Antibody Fv design against an ArsR/SmtB family regulator

Target, a metalloregulator ArsR/SmtB family transcription factor from Saprospirales (possibly a single domain of it): MAYTTDSLQFLERATETLRAAAHPIRLSIIGLLAEEGPRTVKHIHESLDIQQPVASHHLRIMKDKGIVDVERDGQNSRYGLRDKRFAGLLEIMRELI

Starting Fv: VH: QVQLVQSGAEVKKPGSSVKVSCKASGGSSLSYIISWVRQAPGQGLEWMGWININNGRTNYAQKFQGRVIITADESSNTAYMELNSLKSEDTAVYYCAKKVLETIYDGGFWVLKVSYIWGQGTMVTVSS VL: DIVLTQTPLSLPVSLGDQASISCRSSQSRLQRILGGGLHWYLQKPGQSPKLLIYKASNRESGVPDRFSGSGSGTDFTLKISRVEAEDLGVYFCSQYGPSNELTFGAGTKLELK

Predicted structure:
């Protein structure tokens, strides 16, 4: 099957975005943010019982692909979901599998 | 908003089967899960199983495995629960409950509300 | 499997009293994130359960502000600041698990002394 240049570029970008979500820790962060709303790295790493640098690493991967975004709240930065379709992602997957 | 309407009350003899229907109408949701829950007189709520009405997959509570069959007709948006080999202790009100997903905008970010909408209940009486 | 333990099972009150109902979840913090938040329902005689509180602390539309929910982790509380006659009935807490298995507490009957 032959792809156009535009179709291949789309598929490559879509794949990179899906890979940015495709990790148990990253799906857990998406679920946490969908449940509780925007949270600091401190809250996230404590809630998931992982080390803070691990949480920061996974948040950066997802932020770079637009899955999460960050907003300053006083002295703290809070991560959240900017697109409602990512807010539903974990529940959609729960029903698919 | 989603509404669930169930079939009417039934009186059954021990050893027979019952099939209760649950028709969903109105509203829309990203969720396709309909659960069945029963409540014996004076007792608590007991989850029986669910069906994904979009793909037909089911999950049954261990207690009902082998006796319950949950099916759906996607074209009519209707789920069915069949309980076989009825005993007097199966006398209960049988409810369907549909999972509903709602995205809520909260201060620049999105959150998810997950809730259930309940049918009116179907009384099934098993007696000699 | 999630186990929800409600206490008390029966709560006799006078009208105007404050009432407090507890629900303890066996679900770990991670399992809670992967499942659903804790919900509270009221069931009056002859009726289906009615949602009062979703995600531990959020009142459903139309629910009076005398109802409040609190808690996180494994311990959750529903409070009624001033019990009215229409509040009598059985209260259930509920969660769903990672495979959409729906779980209920045993219920707390709020009844007149």
């Amino acid at each position: 099957m032959a792809y156009t240049t535009d179709s291949l570029q789309f598929l490559e970008r879509a794949t990179e975005t899906l890979r940015a979500a495709a990790h148990p820790i990253r799906l857990s962060i998406i679920g946490l943010l969908a449940e509780e709303g925007p949270r600091t790295v401190k809250h996230i790493h404590e809630s998931l019982d992982i080390q803070q640098p691990v949480a920061s690493h996974h948040l950066r991967i997802m932020k770079d692909k637009g899955i999460v975004d960050v907003e300053r709240d006083g002295q703290n930065s809070r991560y959240g979901l900017r697109d409602k379709r990512f807010a539903g992602l974990l529940e959609i997957m729960r029903e698919l599998i | 908003q989603v509404q669930l309407v169930q079939s009417g009350a039934e009186v059954k003899k021990p050893g027979s089967s019952v099939k209760v229907s649950c028709k969903a109408s109105g509203g829309s949701s990203l969720s396709y899960i309909i659960s069945w829950v029963r409540q014996a007189p004076g007792q608590g709520l007991e989850w029986m199983g669910w069906i994904n009405i979009n793909n037909g997959r089911t999950n049954y509570a261990q207690k009902f495995q082998g006796r319950v069959i949950i099916t759906a007709d996607e074209s009519s948006n209707t789920a069915y629960m069949e309980l076989n080999s009825l005993k007097s202790e199966d006398t209960a009100v049988y409810y369907c409950a549909k999972k509903v997903l709602e995205t809520i905008y909260d201060g620049g970010f999105w959150v998810l509300k997950v809730s259930y909408i309940w049918g009116q209940g179907t009384m099934v009486t098993v007696s000699s | 499997d999630i186990v929800l333990t409600q206490t008390p099972l029966s709560l006799p009150v006078s009208l105007g009293d404050q009432a407090s109902i507890s629900c303890r979840s066996s679900q770990s913090r991670l399992q809670r994130i992967l499942g659903g938040g804790l919900h509270w329902y009221l069931q009056k005689p002859g009726q289906s359960p009615k949602l009062l509180i979703y995600k531990a602390s959020n009142r459903e539309s139309g629910v009076p502000d005398r109802f409040s929910g609190s808690g996180s982790g494994t311990d959750f509380t529903l409070k009624i600041s001033r019990v009215e006659a229409e509040d009598l009935g059985v209260y259930f807490c509920s969660q769903y698990g990672p495979s959409n298995e729906l779980t209920f507490g045993a219920g707390t009957k709020l009844e007149l002394k």

The site is largely helical, covering target residues within S28–E35, E46–L48 and K84–L96, with adjoining loops and strands. Binder residues are marked HC (heavy chain) or LC (light chain) and numbered sequentially along each chain; unmarked residues are the target's. All structures and binding effects here are computed, not measured, and may be mistaken. Each step tests a substitution on the best design so far, called the template.

Step 1 is LC R29->E in CDR-L1, where the arginine rests against target S47 and hydrogen-bonds to it. Predicted binding is about the same, and the template stays. The glutamate only grazes S47, so that hydrogen bond seems to contribute little.

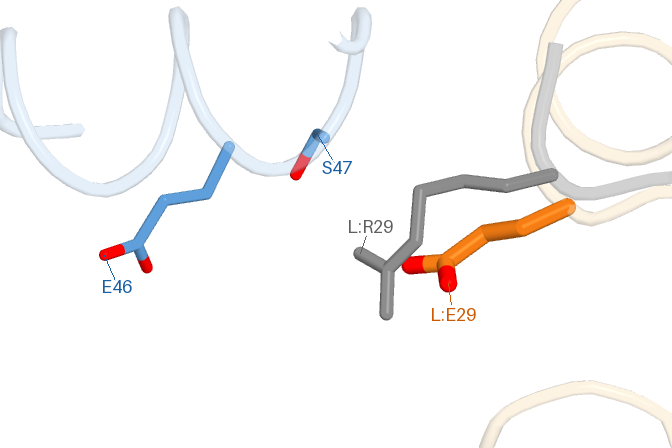
LC R29->E near target E46 and S47, with the old side chain gray, the new one orange and target residues blue. Throughout, dashed lines are the polar contacts of just the one model drawn; the text goes by what most predictions agree on, which may be fewer bonds.

Step 2, LC Y96->R, replaces a CDR-L3 tyrosine that hydrogen-bonds to target E91 and lies against E91 and R94. The substitution is predicted to improve binding and enters the template. The arginine forms a salt bridge with E91, which probably outweighs the repulsion from nearby R94.

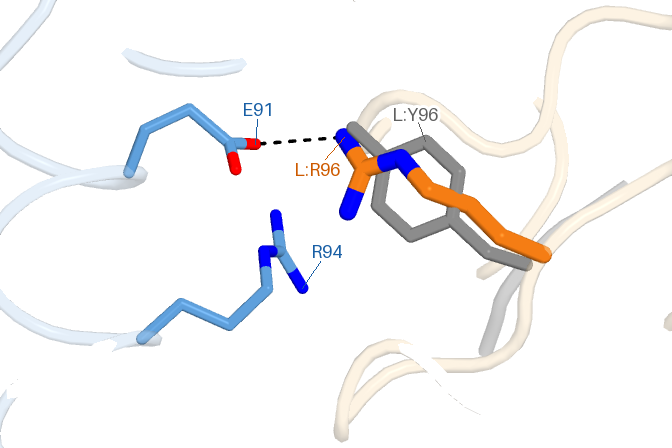
LC Y96->R with target E91 and R94.

In CDR-H2, HC R57 touches target I97 and hydrogen-bonds to its backbone. Step 3 tries HC R57->K. The modelled interaction hardly changes, so arginine stays. Lysine loses the packing but keeps the hydrogen bond, suggesting that either long donor serves.

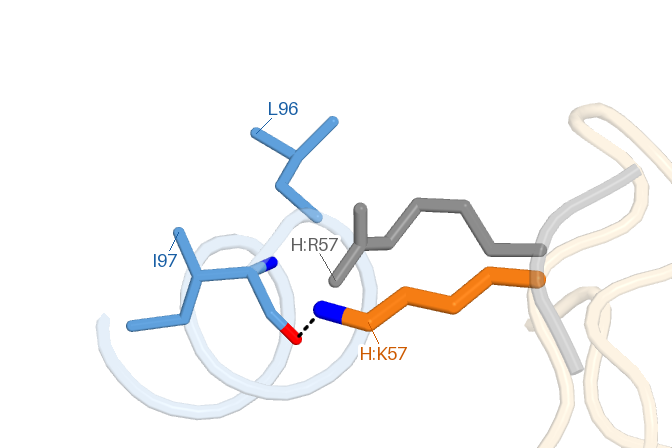
HC R57->K with target L96 and I97.

Step 4 is HC F109->H in CDR-H3, where the phenyl ring nestles among target P38, D69, E71, G80, L81 and R82. The variant is predicted to bind far more weakly and is dropped. Histidine finds no lasting contact and the Fv settles differently. HC T103 and HC W110 leave K84, and HC W110 also trades D83 for R85, while HC K99 gains packing against E91 and E95. A smaller, more polar ring apparently cannot anchor the loop.

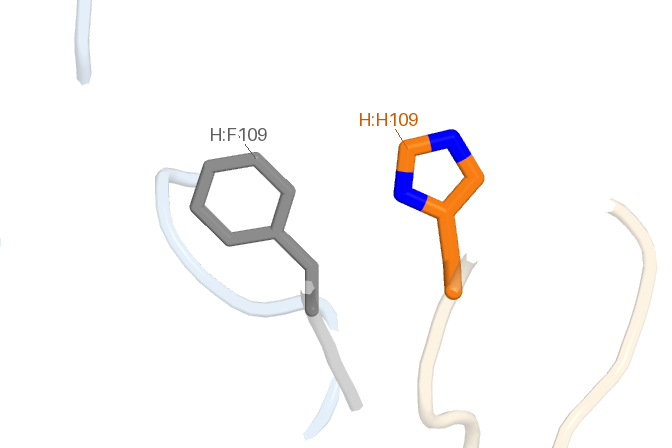
HC F109->H, with the old binder laid onto the new pose.

Step 5, HC V111->S, alters a CDR-H3 residue that only brushes target A34, E35 and G37. This is predicted to boost binding, and serine is carried forward. It makes glancing contact with L33, A34, G37 and A87, while HC L112 comes away from G88. These contacts do not explain the gain.

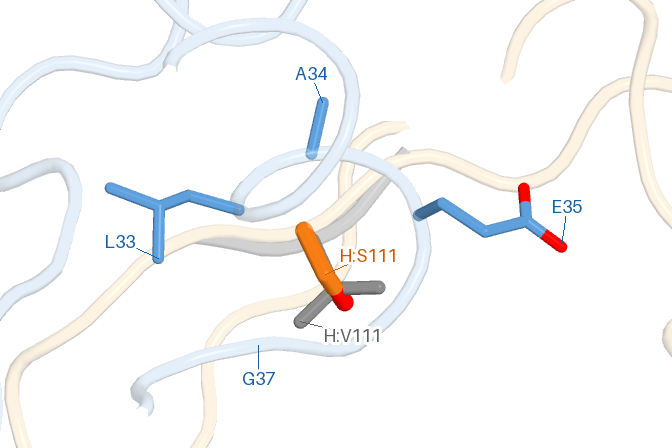
HC V111->S with target L33, A34, E35 and G37.

Step 6 makes LC P98->I in CDR-L3, where the proline's backbone hydrogen-bonds to target R94. Predicted binding holds level, and proline remains. Isoleucine makes the same bond, as might be expected of a contact that needs only the main chain.

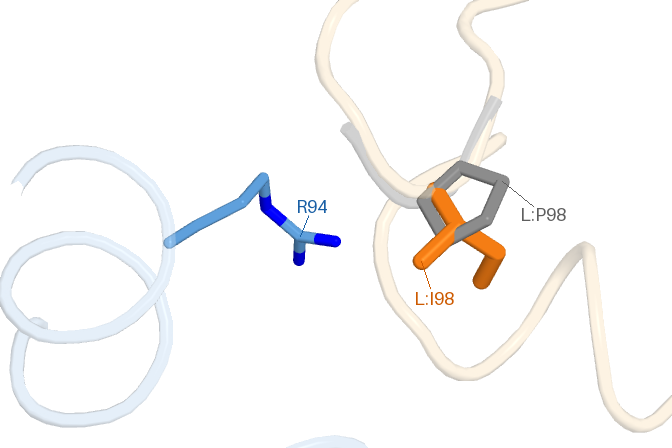
LC P98->I with target R94.

HC G108 in CDR-H3 has a backbone hydrogen bond to target R82, and step 7 tests HC G108->N. It is expected neither to help nor to hurt, so glycine is kept. Asparagine bonds to E71 instead, apparently an even trade.

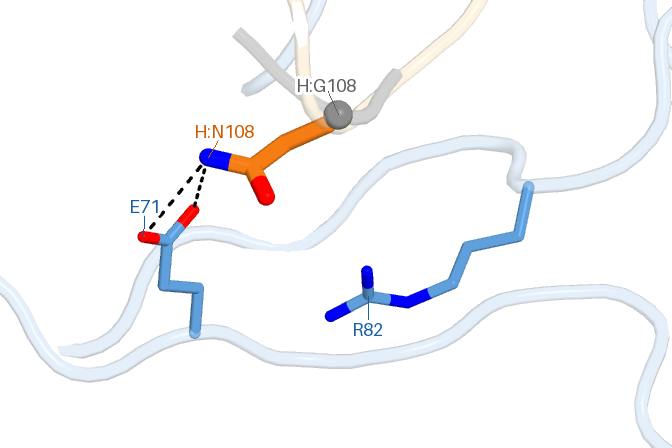
HC G108->N with target E71 and R82.

Step 8, LC R96->H, replaces the arginine that pairs with target E91 and lies along R94. The modelled interaction gets weaker, and arginine stays. Histidine scarcely reaches either residue, although HC L112 regains contact with G88. Shorter and mostly uncharged, it likely lacks what also sets arginine above tyrosine here: a positive charge within reach of E91.

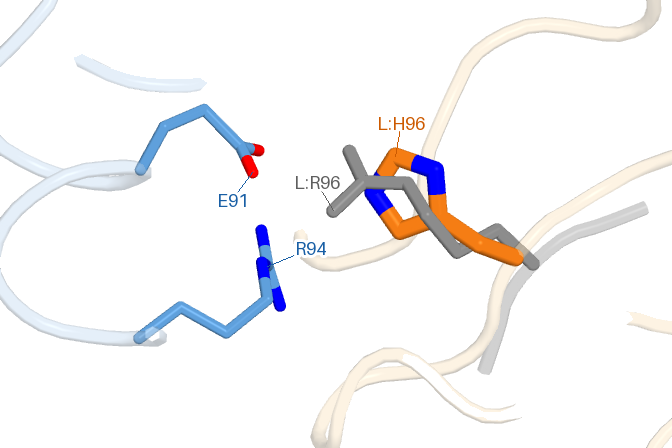
LC R96->H with target E91 and R94.

In step 9, LC K55->R changes a CDR-L2 lysine that leans on target E35 and hydrogen-bonds to its backbone. The two versions are predicted to bind about equally, leaving the template as it is. Arginine reproduces both contacts, consistent with its similar reach and charge.

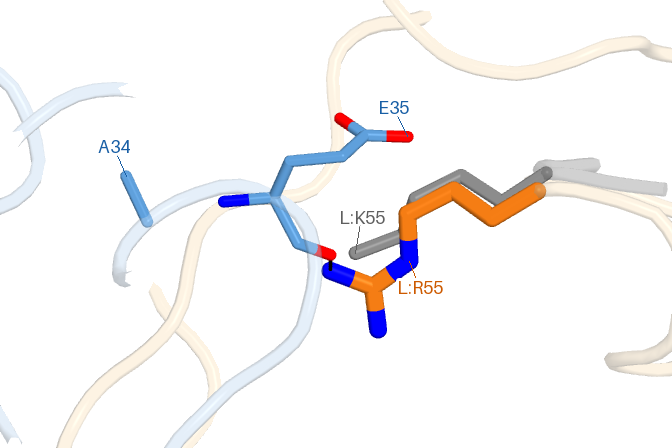
LC K55->R with target A34 and E35.

Step 10 is HC L112->M in CDR-H3. The leucine touches target A34 and E91 and shares a backbone-to-backbone hydrogen bond with A34. Little changes in predicted binding, and leucine is retained. Methionine gives up E91 but keeps both contacts with A34, which may be the ones that count.

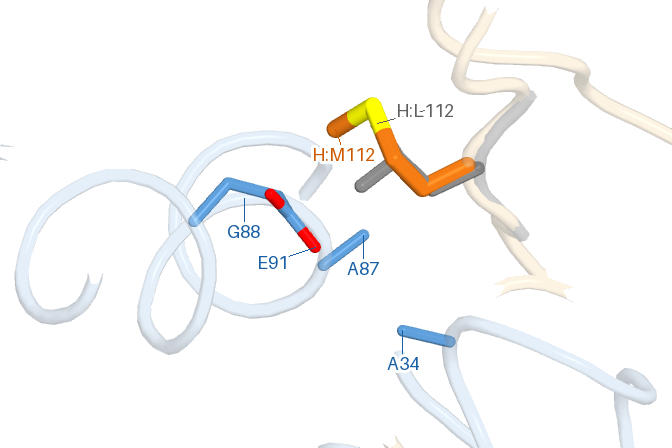
HC L112->M with target A34, A87, G88 and E91.

Step 11, HC S31->D, replaces a CDR-H1 serine that hydrogen-bonds to target E95. It is predicted to impair binding and is set aside. The hydrogen bond gives way to two neighboring negative charges, which probably repel. Elsewhere, HC V114 loses contact with E91 and HC L112 picks up A87.

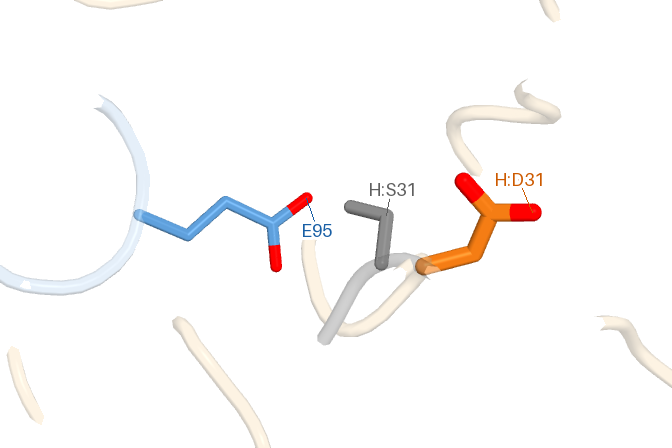
HC S31->D with target E95.

Step 12 tries HC F109->L at the ring that sits among target P38, D69, E71 and G80–R82. This is predicted to diminish binding sharply, so phenylalanine stays. The variant cannot be placed reliably on the target, leaving its contacts uncertain. Taken with the histidine result, it suggests that the spot needs a ring both large and nonpolar.

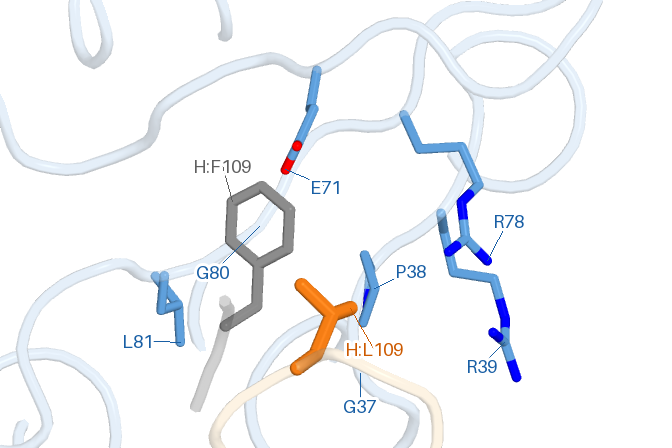
HC F109->L, with the variant laid onto the earlier design's pose beside target G37, P38, R39, E71, R78, G80 and L81.

Step 13 is LC G37->F in CDR-L1, where the glycine's backbone hydrogen-bonds to target E35. The modelled interaction is much as before, and the template keeps glycine. The new ring lies against E36, perhaps just making up for the lost bond.

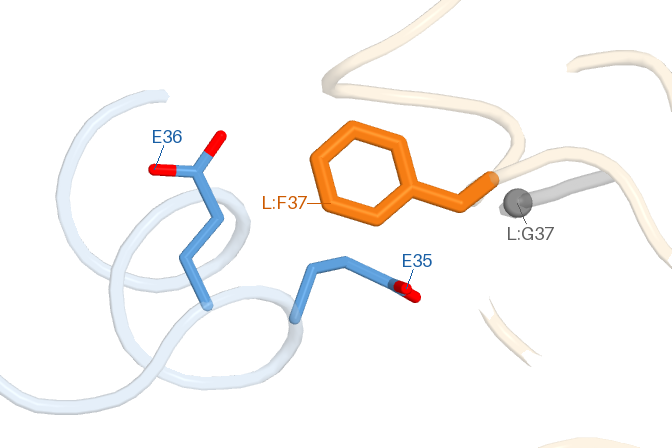
LC G37->F with target E35 and E36.

Step 14, LC K55->V, replaces the lysine that contacts target E35 and bonds to its backbone. The substitution is expected to hurt badly and is not kept. Valine has no persistent contact with the target, and HC R57 also loses its hydrogen bond to I97. Since arginine is tolerated, the position seems to need a long, positively charged donor.

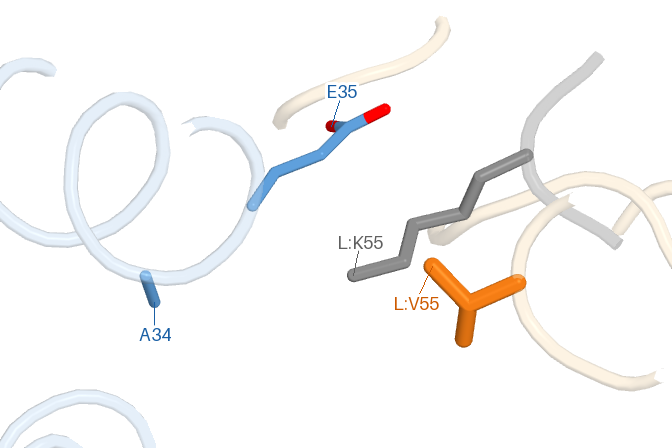
LC K55->V with target A34 and E35.

In the current template, LC R29 only skims target S47, and step 15 tests LC R29->M. The variant is predicted to bind more weakly, so arginine remains. Methionine makes no stable contact, but losing so faint a touch hardly explains the drop. As glutamate is tolerated, this peripheral position may simply prefer a polar side chain.

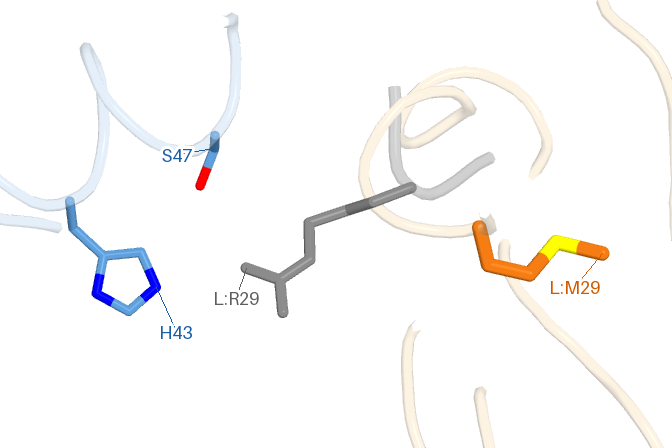
LC R29->M with target H43 and S47.

Step 16 is HC T103->Y in CDR-H3, where threonine rests against target K84. The modelled interaction gets stronger, and tyrosine joins the template. It keeps K84 and extends over A87 and G88, small residues that probably leave room for a flat ring against the helix.

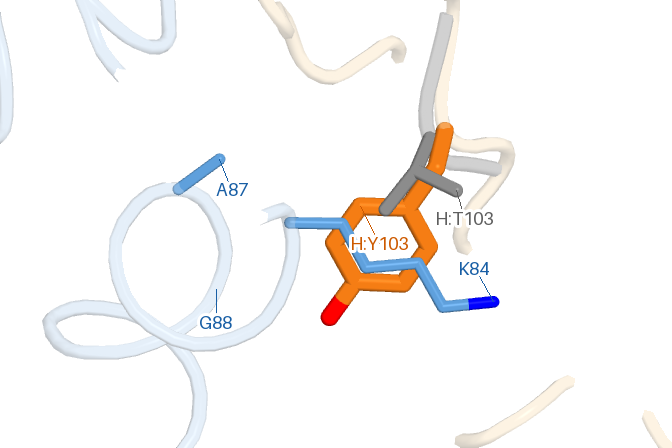
HC T103->Y with target K84, A87 and G88.

The best design overall combines LC Y96->R, HC V111->S and HC T103->Y. It is predicted to bind far more tightly than the starting Fv, and its interface is modelled with confidence.

Final Fv: VH: QVQLVQSGAEVKKPGSSVKVSCKASGGSSLSYIISWVRQAPGQGLEWMGWININNGRTNYAQKFQGRVIITADESSNTAYMELNSLKSEDTAVYYCAKKVLEYIYDGGFWSLKVSYIWGQGTMVTVSS VL: DIVLTQTPLSLPVSLGDQASISCRSSQSRLQRILGGGLHWYLQKPGQSPKLLIYKASNRESGVPDRFSGSGSGTDFTLKISRVEAEDLGVYFCSQRGPSNELTFGAGTKLELK

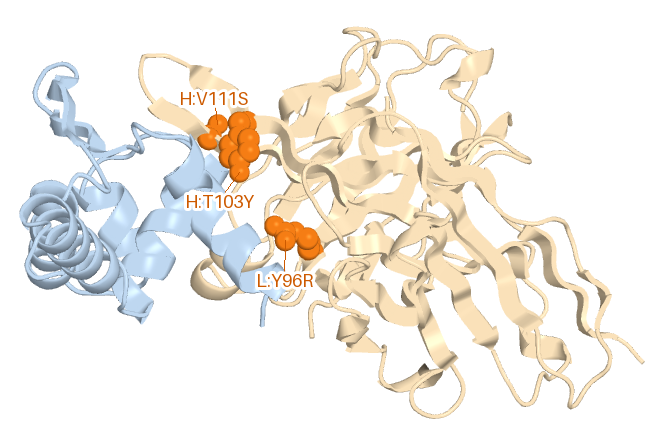
The whole final complex, with the target pale blue, the binder pale orange and side chains that differ from the start as orange spheres.

The predictions favor a binder that meets the acidic pair, target E91 and E95, with positive charges and hydrogen-bond donors: arginine at LC 96, serine at HC 31, and the untested HC K99, which bridges to both. They also favor phenylalanine at HC 109 in the patch around target P38 and G80, tyrosine at HC 103 over K84, A87 and G88, and lysine or arginine at LC 55 to reach E35. Serine is preferred to valine at HC 111, for unclear reasons. HC 57, HC 108, HC 112, LC 37 and LC 98 each tolerate the one alternative tried. The changes predicted to cost most are histidine or leucine at HC 109 and valine at LC 55. Also to be avoided are an acid facing E95, histidine at LC 96 and methionine at LC 29.